# Minibinder substitutions against flagellar protein FliT

Target, FliT from Pseudomonadota: MAIHLLDYYQAIERTSQAMLDAAQTQDWDEMVRLESACAVLIARLRELGSETPLTPEERARKQRIMLTLLRHDAQIRELVEPWVDELGTVLHPPQSRLLH

Starting binder: MTKKEILKIAKESLKKYEKIPKTKEGGKEVAKLREEFRKALIEFLEESNDPEEREMAELLKKYGMSERVFVILLILIKDIPLNQ

Predicted starting complex, target first:
């Protein structure tokens, strides 16, 4: 039984919300755990790989997930930005700091 | 920019990303690749008739994207076509 790609994308969306919540409370240990969880989900998505036909409803959900991720990412980055030098080696590779 | 073109760019970008070593020089390559993809994706989305796609373009213009979101979007676009 194959796990549907949207289930992984929805898990990524939930993880993104949790990361926003952690950033809002400055729970950096939780941020590290959530980054690790997200990396596992991404690795599983890469293993599943190929384009899967989606219904119109599933395509609309995918688009909403992409928008939600971008909205959360913007908010998370604003909340993390003051801390990026102190957290860079723990949360992200150095390249994230170099881009900002 | 067409849907076929952005799908090709996302696929090629993901392949390049996977081959970039986790070194200081690799980090600079990832940053460059991310910026190139960001610009391409904005170009594709900003002309869309879909207001949600246009909002995505505005978010990318104003805030960019983290490396995490960069990789997720490469996979999402490569594997699941955008609505246009």

The site on FliT was mostly helical, with a nonpolar surface (I42, L45, M66, L67, L69, L70) bordered by charged residues (E35, R46, R64, R71, D73). The 84-residue binder covered it mainly with helices 3 and 4. All structures and binding effects were computed, with designs compared by a model's score for the interface, and none was measured. Each design was made from the parent, meaning the best sequence up to that point.

## 1. M56I and R68S

M56I with R68S came out behind the starting binder in the prediction. On binder helix 4, R68 had lain against target M19 and C38 and formed salt bridges with E35 and D73; serine kept only a hydrogen bond to E35. On helix 3, I56 lost target M66. The binder also shifted, and the missing charge was a plausible cause of the loss.

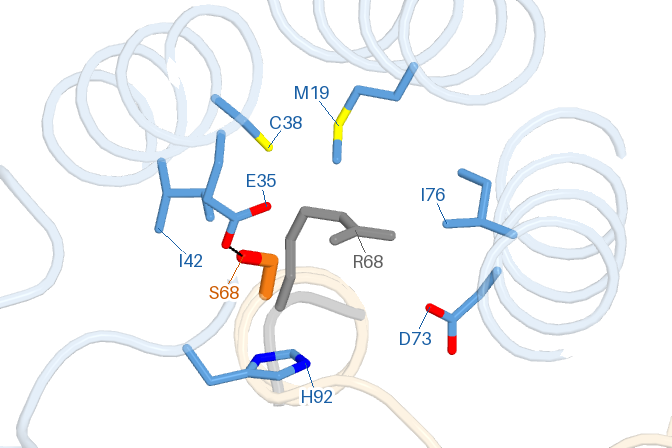
R68S is shown with the old side chain in gray, the new one in orange and target residues, including M19, E35, C38 and D73, in blue. Throughout, dashed lines are the polar contacts of just the one model drawn; some don't hold up in repeat predictions, and the text doesn't count them.

## 2. E53D, E55R and L82Y

E53D, E55R and L82Y gave a large predicted loss and were dropped. The charge reversal on binder helix 3 removed the salt bridge from E55 to target R71, probably a poor change beside a basic residue. Binder loop residue 82 lost its contact with target M66, while D53 gained a hydrogen bond to target Q63.

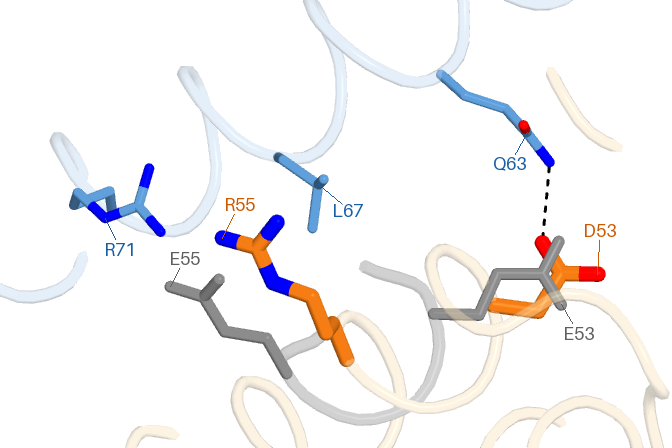
E55R and E53D are shown with target Q63, L67 and R71.

## 3. E18D and L59I

The design with E18D and L59I was superior by the score and became the parent. On binder helix 1, the shorter D18 kept the salt bridge to target R46, and binder L14 now rested against that arginine. I59, on helix 3, met target L70 and R71 just as leucine had. These small differences did not clearly explain the gain.

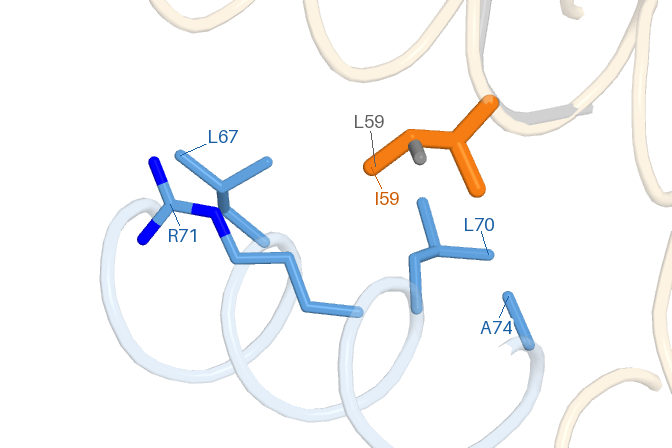
L59I is shown with target L67, L70, R71 and A74.

## 4. S13T and D79N

Together, S13T and D79N were predicted to be helpful, and both were carried forward. At the end of binder helix 4, residue 79 exchanged a hydrogen bond to target S50 for contact with E51, and binder I72 regained a contact with target I12. Binder residue 13, on helix 1, had no lasting partner before or after. The source of the gain was unclear.

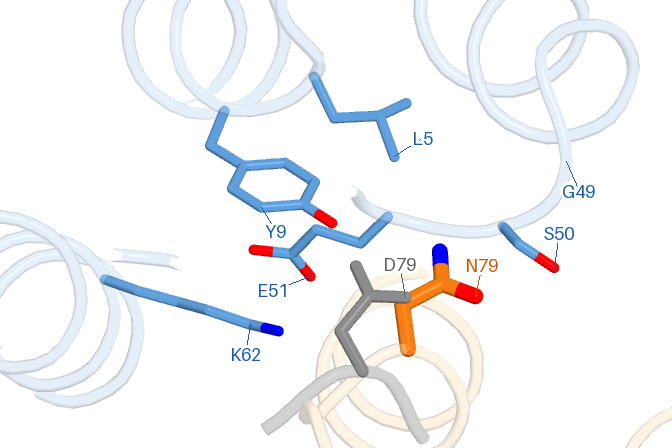
D79N is shown with target G49, S50, E51 and K62.

## 5. I59L and V69I

I59L and V69I made a design inferior by the score, so the parent stayed. The restored leucine on binder helix 3 still met target L70 and R71. On helix 4, the larger I69 reached target L69 as well as D73. Elsewhere, binder E52 lost its salt bridge to target R64 and I72 lost target I12, suggesting a disturbed fit.

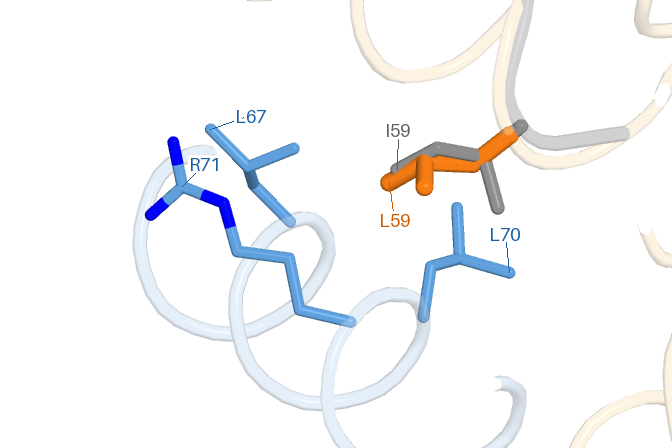
I59L is shown with target L67, L70 and R71.

## 6. E52I and L73F

E52I and L73F were predicted to be harmless, though they were not kept. On binder helix 3, isoleucine gave up the hydrogen bond to target Q63 and the salt bridge to R64, but lay against Q63 and L67. F73, on helix 4, covered target M66 and L70 as leucine had. The polar contacts of binder E52 appeared dispensable.

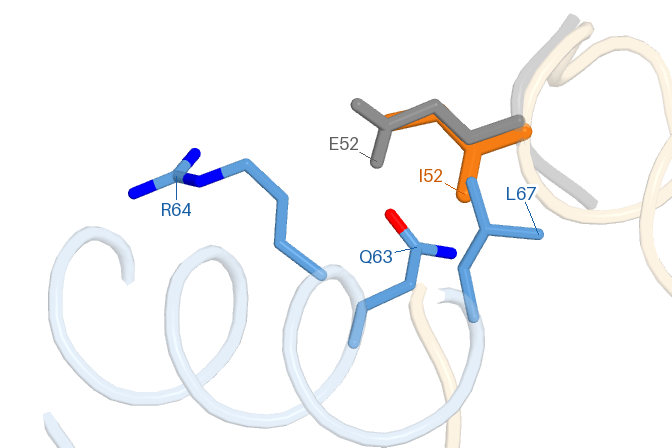
E52I is shown with target Q63, R64 and L67.

## 7. D18Y, E67L and I72M

The combination of D18Y, E67L and I72M was predicted to be harmful and was set aside. Binder Y18 still touched target R46 but could not form the salt bridge. On helix 4, the new leucine reached target L87 and G88, and M72 added target C38 and L69. The extra nonpolar contact may not have made up for the lost charge pair.

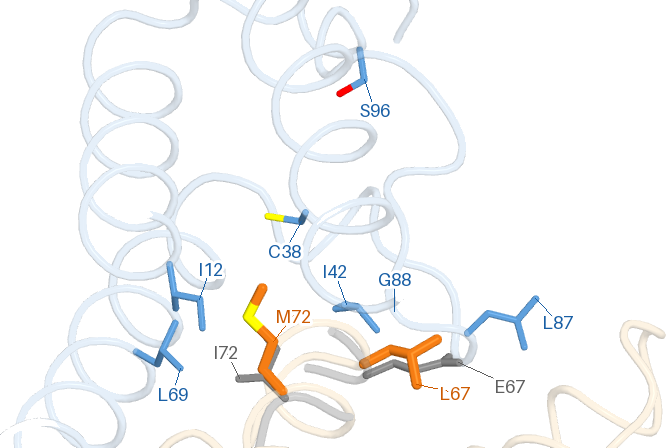
I72M and E67L are shown with target I12, C38, I42, L69, L87 and G88.

## 8. V69D, L76I and P81Y

With V69D, L76I and P81Y, the design fell far behind in the prediction and was discarded. Binder D69 put a negative charge on helix 4 close to target D73, making repulsion a likely cause. The binder moved, and its R68 lost the salt bridge to target E35. Binder I76 still met target Y9, K62 and M66 but lacked the backbone hydrogen bond to K62, while loop residue 81 lost target P53.

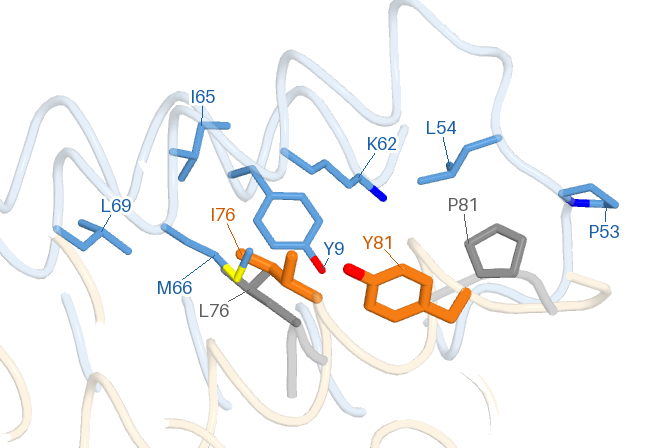
L76I and P81Y are shown with target Y9, P53, K62 and M66.

## 9. D18P, A31S and E53D

A large predicted loss followed D18P, A31S and E53D, and the parent was retained. Binder P18 replaced the salt bridge to target R46 with a backbone hydrogen bond, and proline may also have strained helix 1. Binder D53 gained a hydrogen bond to target Q63 as its neighbor E52 lost one. Binder residue 31, on helix 2, had no stable target contact in either form.

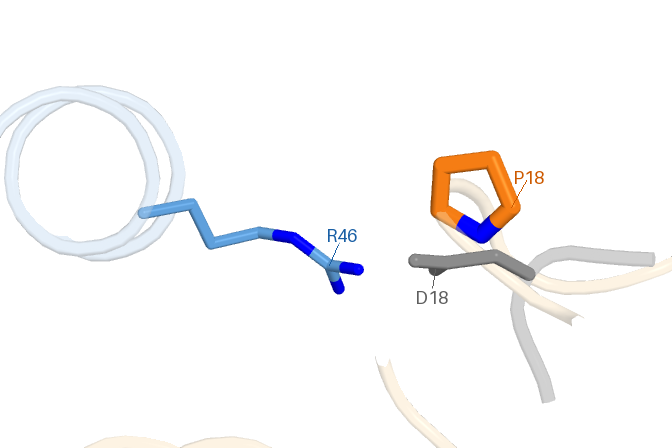
D18P is shown with target R46.

## 10. E52Y and E67H

E52Y and E67H came out about level in the prediction, leaving the parent in place. Binder Y52 kept contact with target L67 but lost Q63 and R64, and H67 on helix 4 only grazed target H100. As in design 6, position 52 did not seem to need its charge.

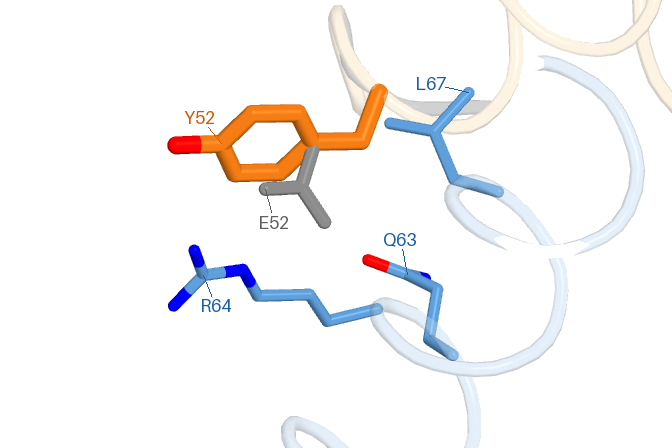
E52Y is shown with target Q63, R64 and L67.

## 11. G27I, L76Y and P81D

With G27I, L76Y and P81D, the design came out ahead in the prediction and became the parent. On binder helix 4, Y76 lost the backbone hydrogen bond to target K62 but spread across Y9, K62, M66 and now Q63. Loop residue 81 traded contact with target P53 for a salt bridge to R59, while I27 on helix 2 found no steady partner. The broader ring, the new charge pair or both could have contributed.

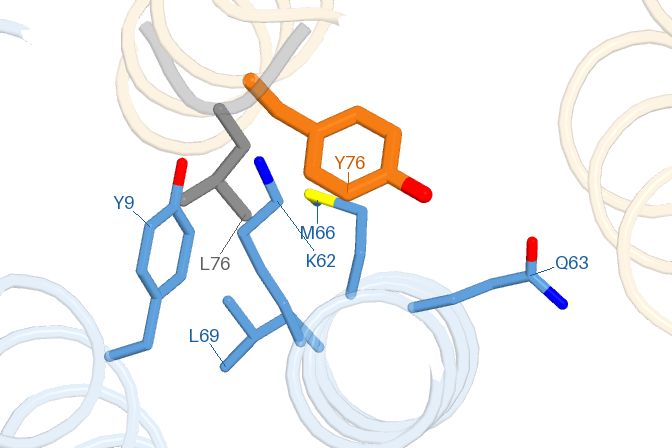
L76Y is shown with target Y9, K62, Q63 and M66.

## 12. M65F and N79D

M65F and N79D left the prediction essentially unchanged and were not adopted. Binder loop residue 65 only brushed target D73 and R77 in either form, and residue 79 stayed against target S50. Restoring the aspartate at no evident cost suggested that asparagine was not essential in this parent.

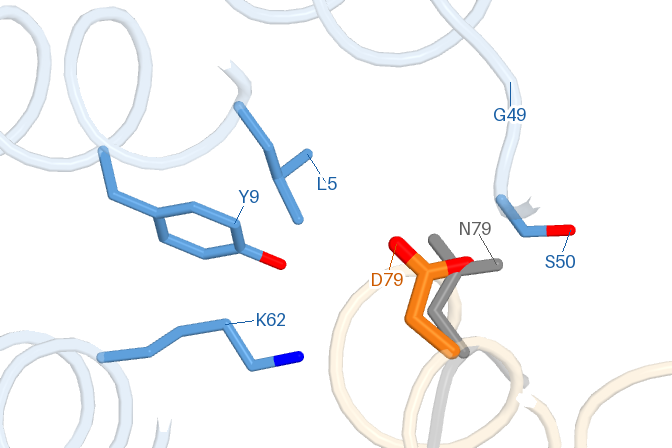
N79D is shown with target Y9, G49, S50 and K62.

## 13. E52D and I75L

The design with E52D and I75L was about equal by the score, so the parent stood. Binder D52 lost the hydrogen bond to target Q63 but kept the salt bridge to R64 and contact with L67. On helix 4, L75 lay against target L45 and R46 as isoleucine had, consistent with either side chain fitting there.

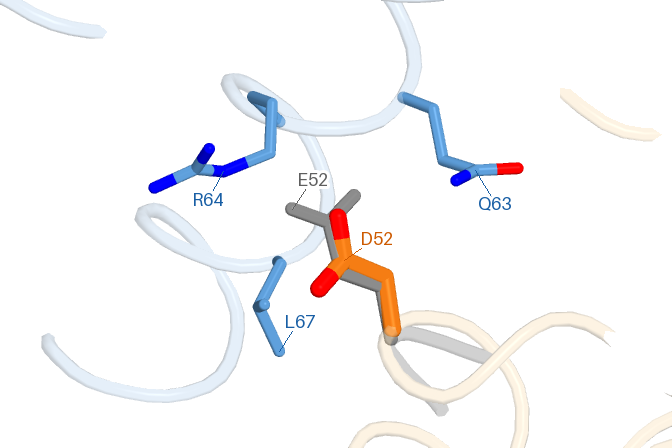
E52D is shown with target Q63, R64 and L67.

## 14. L14W and M56Y

L14W and M56Y together were predicted to be very harmful, and neither was kept. Binder W14, on helix 1, still met target R46. Y56 retained target Q63, M66, L67 and L70 and added a hydrogen bond to the Q63 backbone. However, its helix 3 neighbors I59 and L60 lost target R71 and L70 respectively, so the larger rings may have kept that helix from sitting closely.

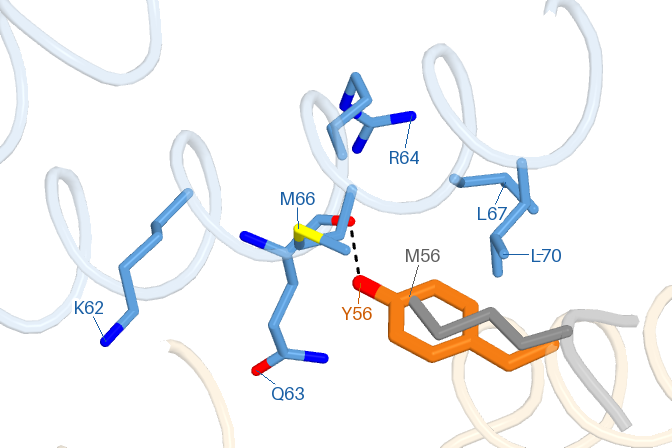
M56Y is shown with target Q63, M66, L67 and L70.

## 15. R68F, I72M and Y76L

R68F, I72M and Y76L produced a design far inferior by the score, which was dropped. All lay on binder helix 4. F68 touched target C38 and I42 but could not pair with E35 or D73, and the binder changed position. M72 exchanged target M66 and L69 for I12, and L76 lost target Q63. As in design 1, removing the arginine was a likely contributor.

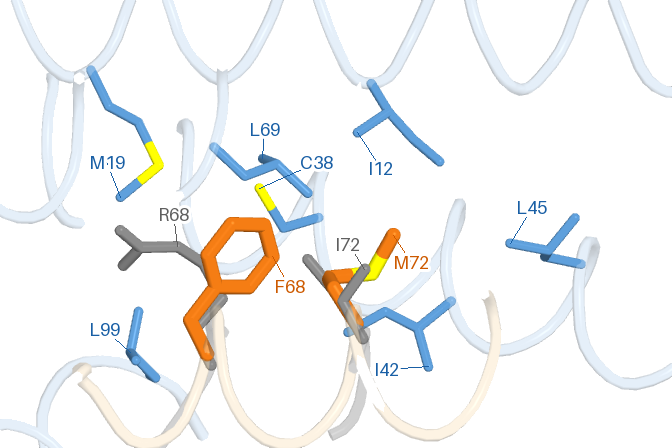
R68F and I72M are shown with target I12, M19, C38, I42 and L69.

## 16. R68P, L73F and Y76R

R68P, L73F and Y76R brought a large predicted loss and were not carried forward. Binder P68 lost the salt bridges to target E35 and D73, hardly reached I42, and may have distorted helix 4. Binder R76 formed a salt bridge with target E51 and hydrogen bonds to the L45 and G49 backbone, but left Q63 and M66. F73 added target L70 and, having been tolerated in design 6, was the least likely cause.

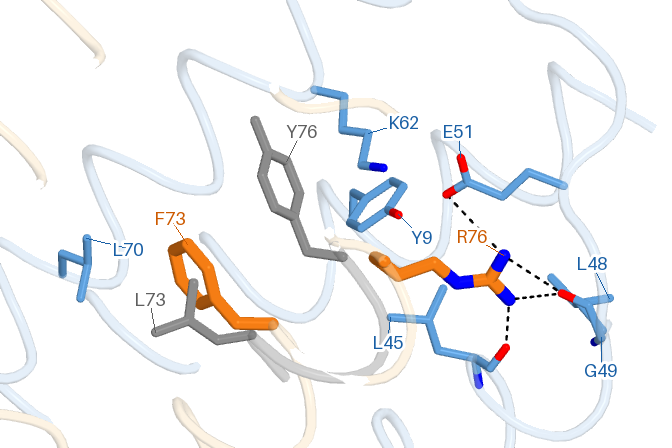
Y76R and L73F are shown with target Y9, L45, G49, E51, K62 and L70.

## The final design and what FliT favors

Design 11 was the best overall, far ahead of the start in the prediction. It carried S13T, E18D, G27I, L59I, L76Y, D79N and P81D, and its interface was modelled with confidence.

Final binder: MTKKEILKIAKETLKKYDKIPKTKEGIKEVAKLREEFRKALIEFLEESNDPEEREMAEILKKYGMSERVFVILLIYIKNIDLNQ

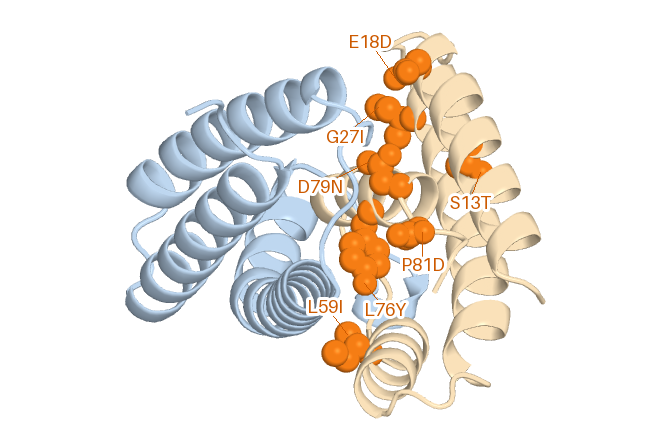
The final complex is shown with the target in pale blue, the binder in pale orange and side chains that differ from the start as orange spheres.

Because substitutions always came in groups, preferences at single positions remained inferences. The predictions favored a largely nonpolar center, with binder M56, I59 and L60 over target M66, L67 and L70, and binder I72, L73, I75 and Y76 across target Y9, I42, L45, M66 and L69. Around it they favored complementary charges: arginine at binder position 68 for target E35 and D73, and acidic residues at 18, 55 and 81 for target R46, R71 and R59. Binder position 52 tolerated varied side chains, while 73 and 75 accepted other nonpolar ones.

The predictions argued against removing binder R68, placing like charges together at binder positions 55 or 69, introducing proline at helical positions 18 or 68, and enlarging 14 and 56 together to bulky aromatics.